Biochemist: The target is a TfoX/Sxy family protein from Chitinophaga, possibly a single domain of it: MSSLSLTDRLRQLLAGIPGIEEKKMFGRTAFKLDGKLCITAGGGKLMCRIDPAMHAAYLQEEGCSEMLMRSKPVKGYIYVDEAVMPTKKTLERWVNLSIAFTRTVKK

The starting binder is a nanobody: QVQLVESGGGLVQAGGTLKLSCAASGSTSNIAGMAWYRQAPGKQRELVASIIGGVNIYYADSVKGRFTISKDNAENTLYLRMNSLKPEDTAVYYCKALSLTRYNDDEYWGQGTQVTVSS

Computed backbone of the complex, before any changes:
């Protein structure tokens, strides 16, 4: 059980990772990796940039939902509810998936 | 590749109402979120309201209950309805868009529209 906000929990996990930059984005806290949007926190949810090939599979997991643009899903981006990430390990899984994918994105 | 044009600003008495519009053109299919910012003379630009994914709405505490953000996806237009305006709301209001693709995340700004609230 953590007394830290989701944003603070995320900030702690990302501390010391080379290339991470924290920015405010539309009332959310965004983390970029090597200049690319990687993960954000706000409103009790992560927004994770993940492998688009896994998008449909991740959406089947409890607490995951679509990020919509013009009423259509944005492939490769999902929301994950804080409630399904109560521990460091459960949060870290999503963080690592987002980092791994973001590192494959061309500049 | 996205152009944003704000309109609807003007001079209004305290307690009045204005509706701002931000028309988006260009590569609008990739717009994931849009926001209104404002900048008063001598101050930093601050976030006023935002909408991401069509459903995730944020308001700054100073405008909650008075301002309403909305988006017309068919017209690619962002709106800000401002009620109960105060002199403190006097600022240039800017539209911002976040464009997301599999490979890119880009931000775009409009040129702004002036709102002046007289006492």
């Amino acid at each position: 059980m953590s007394s830290l906000s989701l944003t603070d929990r995320l900030r702690q996990l990302l501390a010391g990772i080379p290339g991470i930059e924290e920015k405010k984005m539309f009332g959310r806290t965004a983390f970029k990796l090597d200049g690319k949007l990687c993960i954000t926190a706000g409103g009790g949810k992560l927004m994770c940039r993940i492998d688009p090939a896994m998008h449909a599979a991740y959406l089947q997991e409890e607490g995951c939902s679509e990020m919509l643009m013009r009423s259509k899903p944005v492939k490769g981006y999902i929301y994950v509810d804080e409630a399904v990430m109560p521990t460091k390990k459960t949060l870290e899984r999503w963080v690592n998936l987002s980092i791994a994918f973001t590192r494959t994105v061309k500049k | 590749q996205v152009q944003l044009v704000e309109s609807g600003g003007g001079l209004v008495q305290a307690g009045g109402t204005l509706k701002l519009s931000c028309a988006a053109s260009g590569s609008t299919s990739n717009i994931a979120g849009m926001a209104w910012y404002r900048q008063a003379p001598g101050k930093q630009r601050e976030l006023v309201a935002s909408i991401i994914g069509g459903v995730n709405i944020y308001y700054a505490d100073s405008v909650k209950g008075r301002f309403t953000i909305s988006k017309d996806n068919a017209e690619n237009t962002l709106y800000l309805r401002m009620n109960s305006l105060k002199p403190e709301d006097t600022a240039v209001y800017y539209c911002k868009a976040l464009s997301l693709t599999r490979y890119n995340d880009d931000e775009y700004w409009g040129q702004g529209t002036q709102v002046t609230v007289s006492s």

Which part of the target is the site?

Structural biologist: It includes the target's Met25 to Arg28 stretch, a loop around Met67, strand residues Leu37, Arg49 and Tyr79, and helical Pro52 and Phe101. Numbering runs sequentially along each chain, not by an antibody scheme. All structures and binding effects here come from computation, not measurement.

Biochemist: The starting nanobody is our incumbent, the design to beat. What happens with valine in place of Gly53 and phenylalanine in place of both Leu100 and Glu107?

Structural biologist: Predicted affinity falls. Neither the start nor this more hydrophobic mutant can be placed reliably on the target, so contacts offer no explanation.

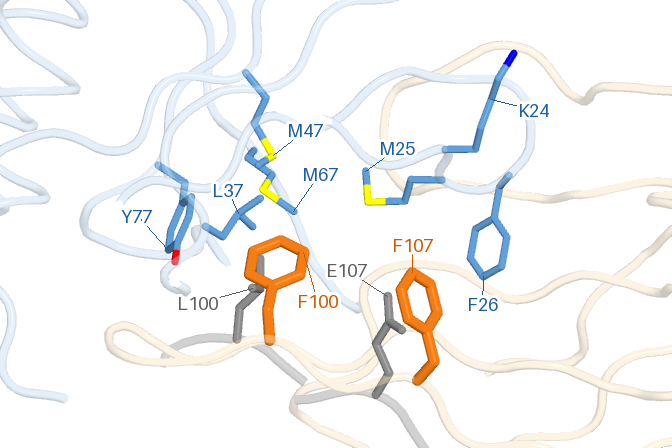
Phenylalanine in place of Leu100 and Glu107 near target Phe26 and Met67, with old side chains gray, new ones orange and target residues blue. Only one of the repeated predictions is pictured each time, with dashes for its possible hydrogen bonds; a bond that most other predictions lack is treated as absent in the text.

Biochemist: And proline in place of Arg102, in CDR3?

Structural biologist: Computed binding goes up sharply, making this the incumbent. A defined pose emerges, with Pro102 against target Pro52 and Lys75 and its backbone hydrogen-bonded to target Arg49. Proline probably stiffens the loop while removing a positive charge from a basic neighborhood.

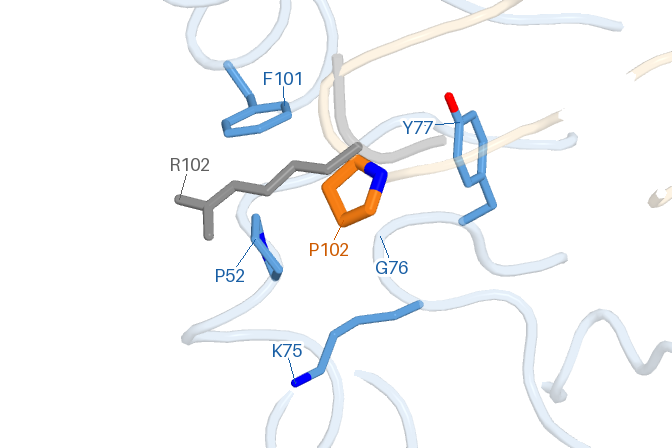
Proline in place of Arg102, with target Pro52 and Lys75.

Biochemist: What about threonine in place of Ser29, lysine in place of Ser50 and tyrosine in place of Asp105?

Structural biologist: Predicted affinity is far lower, and the pose becomes uncertain. Ser50 hydrogen-bonds to the backbone of target Phe26 in the incumbent, while Asp105 forms salt bridges with target Arg49 and Lys107. Disrupting either could hurt, but the effects cannot be separated.

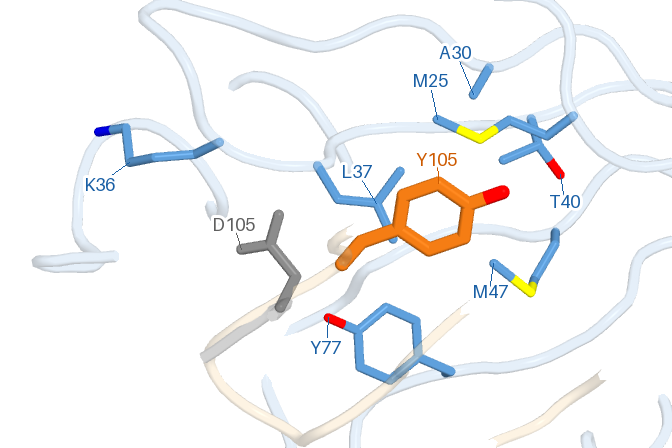
Tyrosine in place of Asp105, with target Lys36 and Leu37.

Biochemist: Isoleucine in place of Pro102?

Structural biologist: Computed binding goes down. Isoleucine keeps proline's contacts, but binder Leu100 loses target Val74 and binder Tyr103 loses target Phe101, suggesting that proline positions its neighbors.

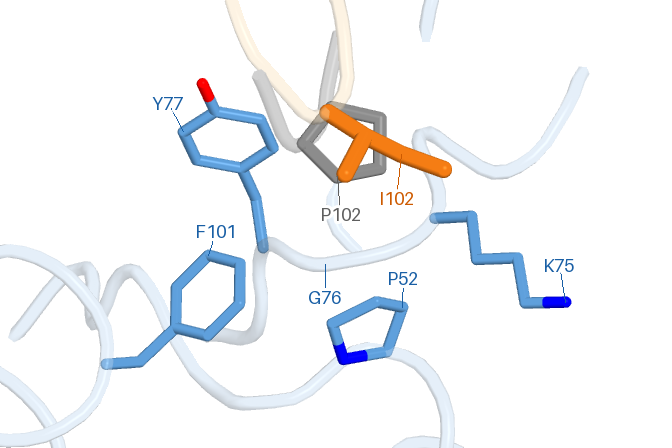
Isoleucine in place of Pro102, with target Pro52, Lys75 and Phe101.

Biochemist: In CDR2, how does leucine in place of Ile52 fare?

Structural biologist: Predicted affinity rises, and the mutation is kept. Like isoleucine, leucine lies against target Phe26 and Met67, but it also reaches target Arg28. Branching farther from the backbone may fit this surface better.

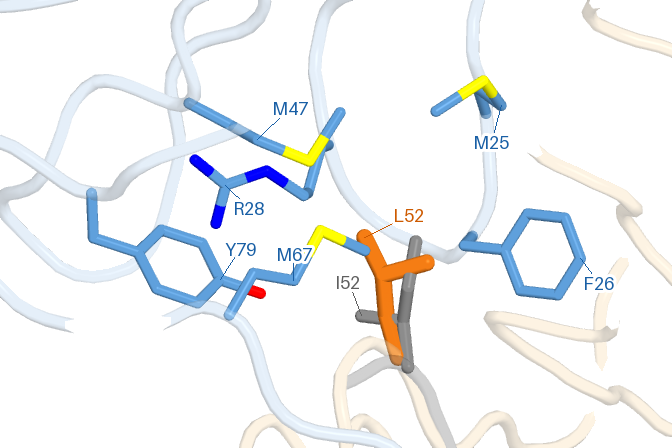
Leucine in place of Ile52, with target Phe26, Arg28 and Met67.

Biochemist: Isoleucine in place of Asp105, in CDR3?

Structural biologist: That mutant's predicted affinity is lower. Isoleucine touches target Leu37 and Arg49, but gives up aspartate's hydrogen bond to the former's backbone and salt bridge with the latter. Nonpolar contact seems a poor substitute.

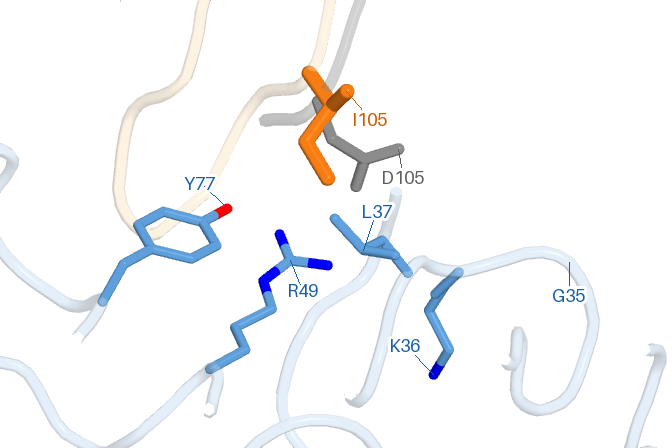
Isoleucine in place of Asp105, with target Leu37 and Arg49.

Biochemist: What does glutamate in place of Asn56 do in CDR2?

Structural biologist: Computed binding goes up, giving a new incumbent. Asparagine only grazes target Arg28 and Tyr79. The longer, negatively charged glutamate rests against that arginine, forms a salt bridge with it and hydrogen-bonds to the tyrosine, plausibly explaining the gain.

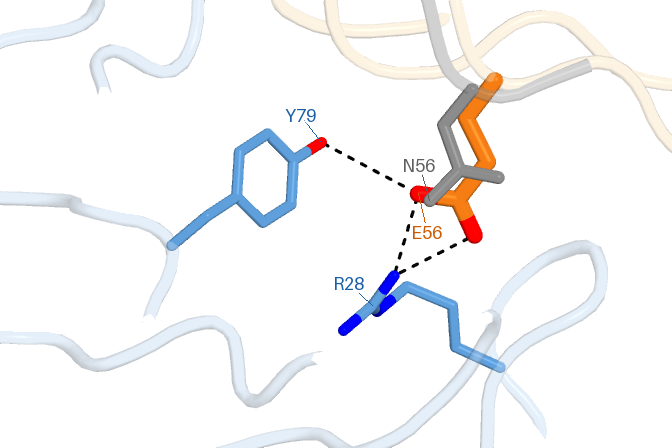
Glutamate in place of Asn56, with target Arg28 and Tyr79.

Biochemist: And glutamate in place of Tyr103, in CDR3?

Structural biologist: Predicted affinity is about level, so tyrosine stays. Aromatic packing against target Phe101 gives way to glancing contact with target Arg49, Val105 and Lys106. Attraction to those basic residues might offset the loss.

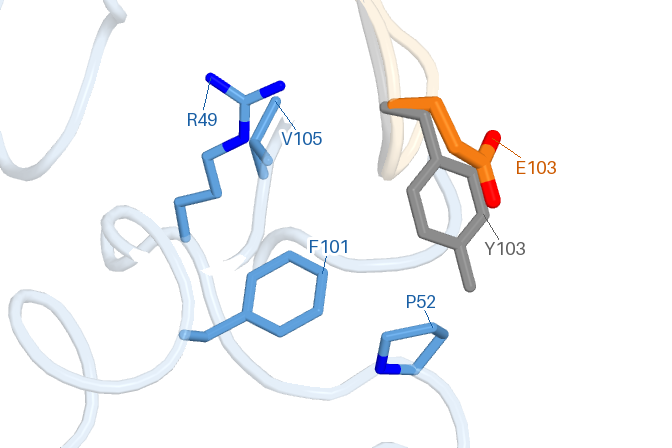
Glutamate in place of Tyr103, with target Arg49, Phe101 and Val105.

Biochemist: Suppose we combine lysine in place of Ser29, glycine in place of Ala35 and leucine in place of Tyr58?

Structural biologist: Predicted affinity is higher, and all three carry forward, although the new residues hardly reach the target. Binder framework residue Tyr37 now meets target Phe26 and hydrogen-bonds to its backbone, while binder Glu56 loses its packing with target Arg28 and bond to target Tyr79. This mutant alone cannot assign the credit.

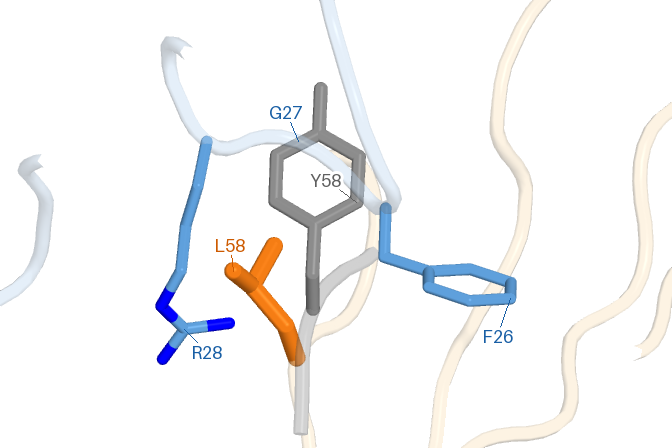
Leucine in place of Tyr58, with target Phe26, Gly27 and Arg28.

Biochemist: On that background, what about arginine in place of Pro102?

Structural biologist: Computed binding goes down steeply. Arginine still touches target Pro52, but loses target Lys75 and Gly76 and the hydrogen bond to target Arg49. That fits charge repulsion, a looser loop, or both.

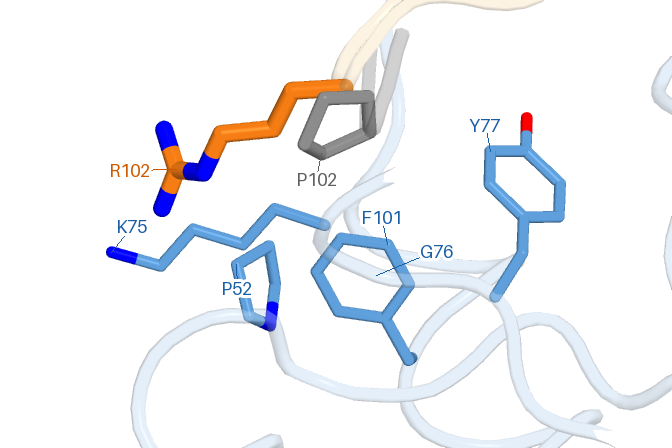
Arginine in place of Pro102, with target Pro52, Lys75 and Gly76.

Biochemist: Alanine in place of Ile51, in CDR2?

Structural biologist: Predicted affinity is essentially unchanged, and the incumbent stands. Isoleucine merely brushes target Met69 and alanine makes no lasting contact, so this side chain apparently adds little to the interface.

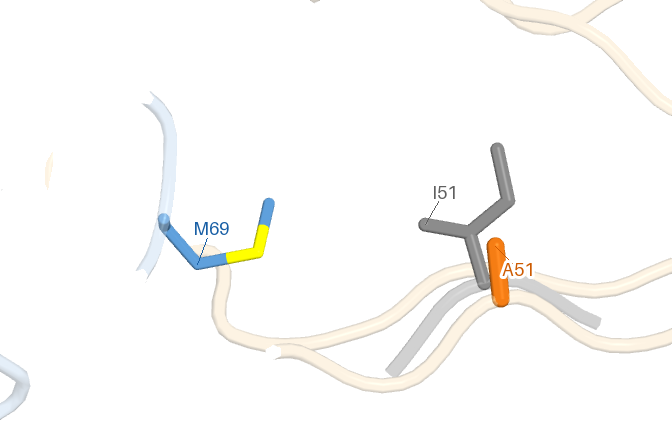
Alanine in place of Ile51, with target Met69.

Biochemist: How about glutamate in place of Pro102?

Structural biologist: Predicted affinity falls. Contacts with target Pro52 and Lys75 survive, but the backbone bond to target Arg49 disappears, as do CDR2's bonds to target Leu68 and Tyr79. A complementary charge does not seem to replace proline's shape.

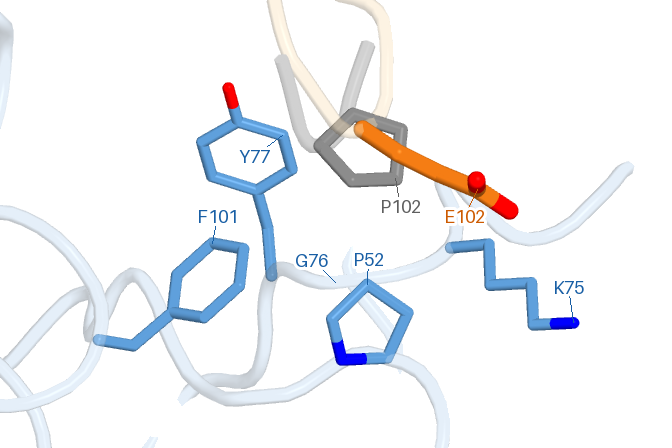
Glutamate in place of Pro102, with target Pro52 and Lys75.

Biochemist: What if CDR1 gets alanine back in place of Gly35?

Structural biologist: Computed binding goes down. Alanine itself presses against target Phe26, but binder Tyr37 and Leu47 lose hold of that residue. This reversal isolates a benefit of glycine, which probably leaves room for the ring to settle against the framework.

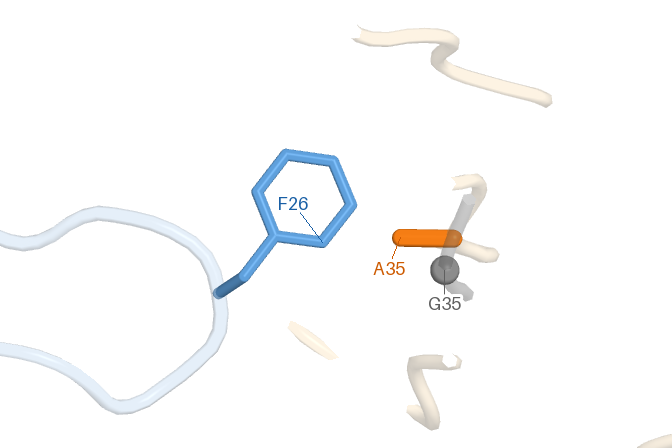
Alanine in place of Gly35, with target Phe26.

Biochemist: Phenylalanine in place of Pro102?

Structural biologist: Predicted affinity is much lower. The backbone bond to target Arg49 persists, but contact with target Gly76 goes. Binder Ala32, Gly53 and Val55 also lose target Val74, Tyr79 and Arg28, respectively, so the bulky ring may shift the wider interface.

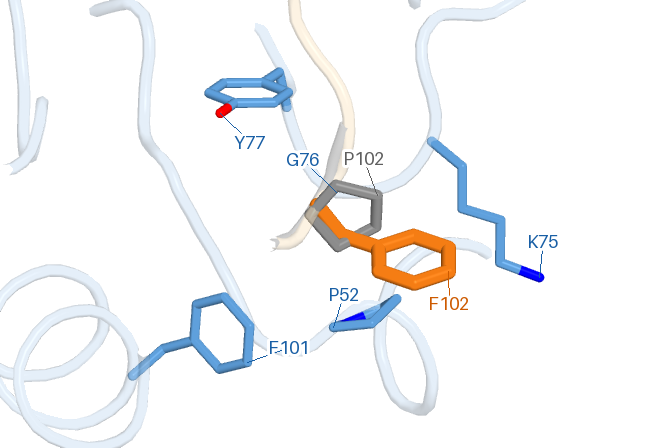
Phenylalanine in place of Pro102, with target Pro52, Lys75 and Gly76.

Biochemist: What comes of isoleucine in place of Leu52, arginine in place of Gly54 and tyrosine in place of Leu98?

Structural biologist: A large fall in predicted affinity. Binder residue 52 trades target Met67 for Phe26, and Arg54 touches target Leu68 without glycine's backbone hydrogen bond to it. Tyr98 keeps target Met25 and Phe26 and adds Leu37. The lost backbone pairing may matter, but no single mutation can be blamed.

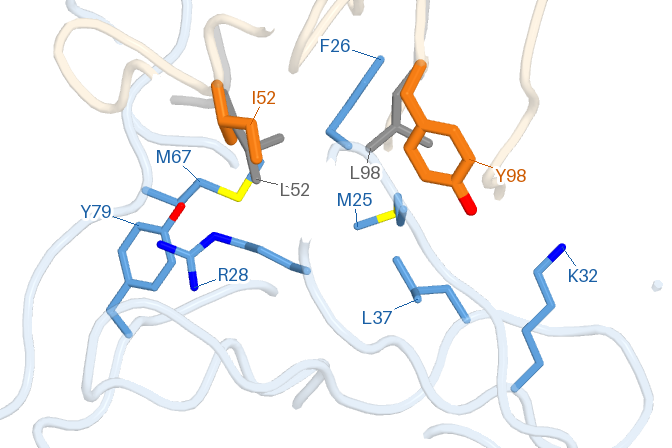
Tyrosine in place of Leu98 and isoleucine in place of Leu52, with target Met25, Phe26, Leu37 and Met67.

Biochemist: And asparagine in place of Ser50, phenylalanine in place of Leu52 and valine in place of Tyr103?

Structural biologist: Computed binding goes down a long way. Asn50 preserves serine's contacts and Phe52 touches more of the target, yet binder Tyr37 and Leu47 lose target Phe26, and Val103 misses target Phe101. Crowding around target Phe26 is one possible cause, though the mutations are confounded.

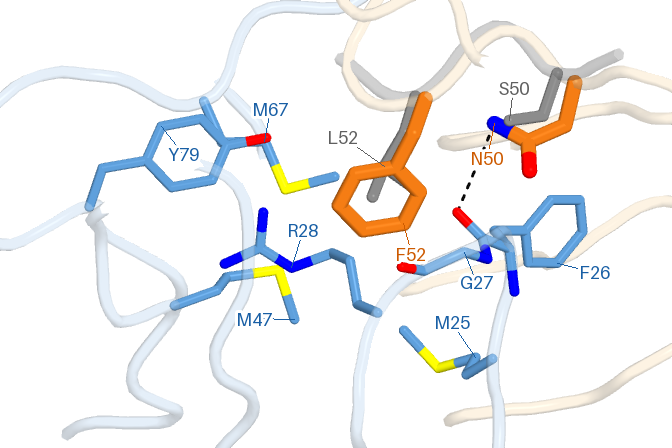
Phenylalanine in place of Leu52 and asparagine in place of Ser50, with target Phe26, Arg28 and Met67.

Biochemist: Leucine in place of Ala32, in CDR1?

Structural biologist: Predicted affinity falls sharply. Alanine sits against target Val74, whereas leucine takes target Met67, which binder Leu52 no longer reaches. CDR2's backbone bonds to target Leu68 and Tyr79 vanish too, as though the larger side chain wedges that loop away.

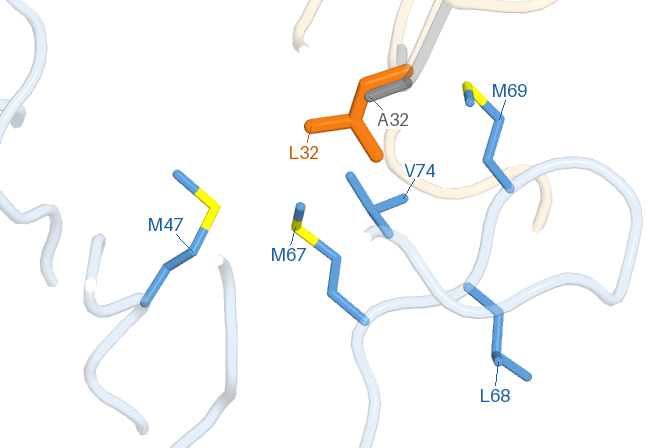
Leucine in place of Ala32, with target Met67, Leu68 and Val74.

Biochemist: Aspartate in place of Gly54, in CDR2?

Structural biologist: Computed binding holds roughly steady, so glycine remains. Aspartate keeps the backbone pairing with target Leu68 and adds hydrogen bonds to the backbone of target Arg70 and Ser71. Bonds to target Phe26 and Tyr79 are lost elsewhere, perhaps cancelling the gain.

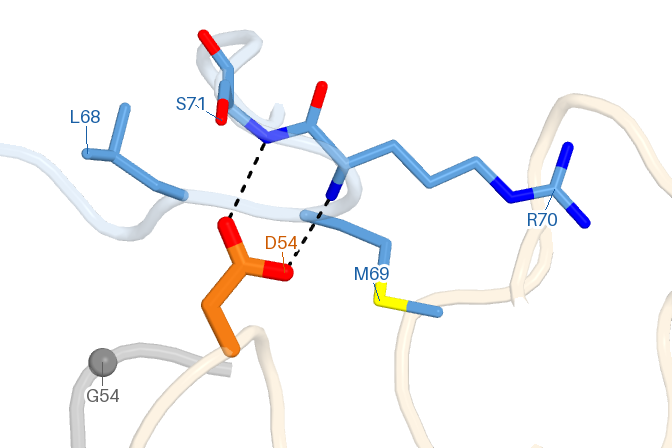
Aspartate in place of Gly54, with the old binder laid onto the new pose beside target Leu68 through Ser71.

Biochemist: And alanine in place of Pro102?

Structural biologist: Predicted affinity is lower. Alanine retains target Pro52 and the backbone bond to target Arg49, but misses target Lys75 and Gly76. A methyl group presumably supplies neither the ring's packing surface nor its rigidity.

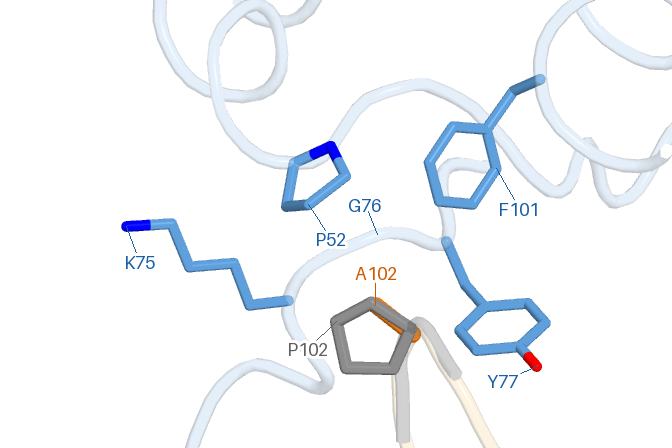
Alanine in place of Pro102, with target Pro52, Lys75 and Gly76.

Biochemist: Which design comes out best overall?

Structural biologist: The incumbent carrying Lys29, Gly35, Leu52, Glu56, Leu58 and Pro102. Its predicted affinity is far higher than the start's, and its interface is modelled with confidence: QVQLVESGGGLVQAGGTLKLSCAASGSTKNIAGMGWYRQAPGKQRELVASILGGVEILYADSVKGRFTISKDNAENTLYLRMNSLKPEDTAVYYCKALSLTPYNDDEYWGQGTQVTVSS

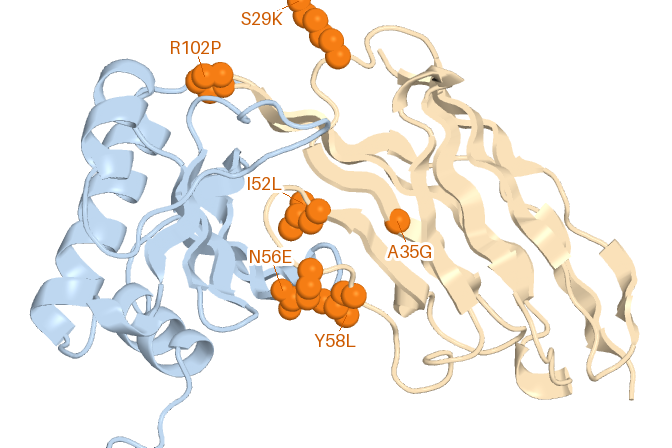
The final complex, with the target pale blue, the binder pale orange and side chains that differ from the start as orange spheres.

Biochemist: So what does this target want from a binder?

Structural biologist: In CDR3, the predictions favor proline at 102 over every alternative tried, and aspartate at 105 to engage target Leu37, Arg49 and Lys107. Binder Leu98 and Leu100 supply hydrophobic contact, though neither is varied alone. Target Phe26 seems to need room, with glycine at binder position 35 letting it meet binder Tyr37 and Leu47 alongside Ser50.

In CDR2, they favor leucine at 52 against target Met67, glutamate at 56 near target Arg28, and a backbone able to bond to target Leu68 and Tyr79. Binder positions 51, 54 and 103 tolerate the single mutations tried. The predictions argue against added bulk at 32 or 35, a nonpolar residue at 105, and especially arginine or phenylalanine at 102. They give little reward for new contacts that displace existing ones.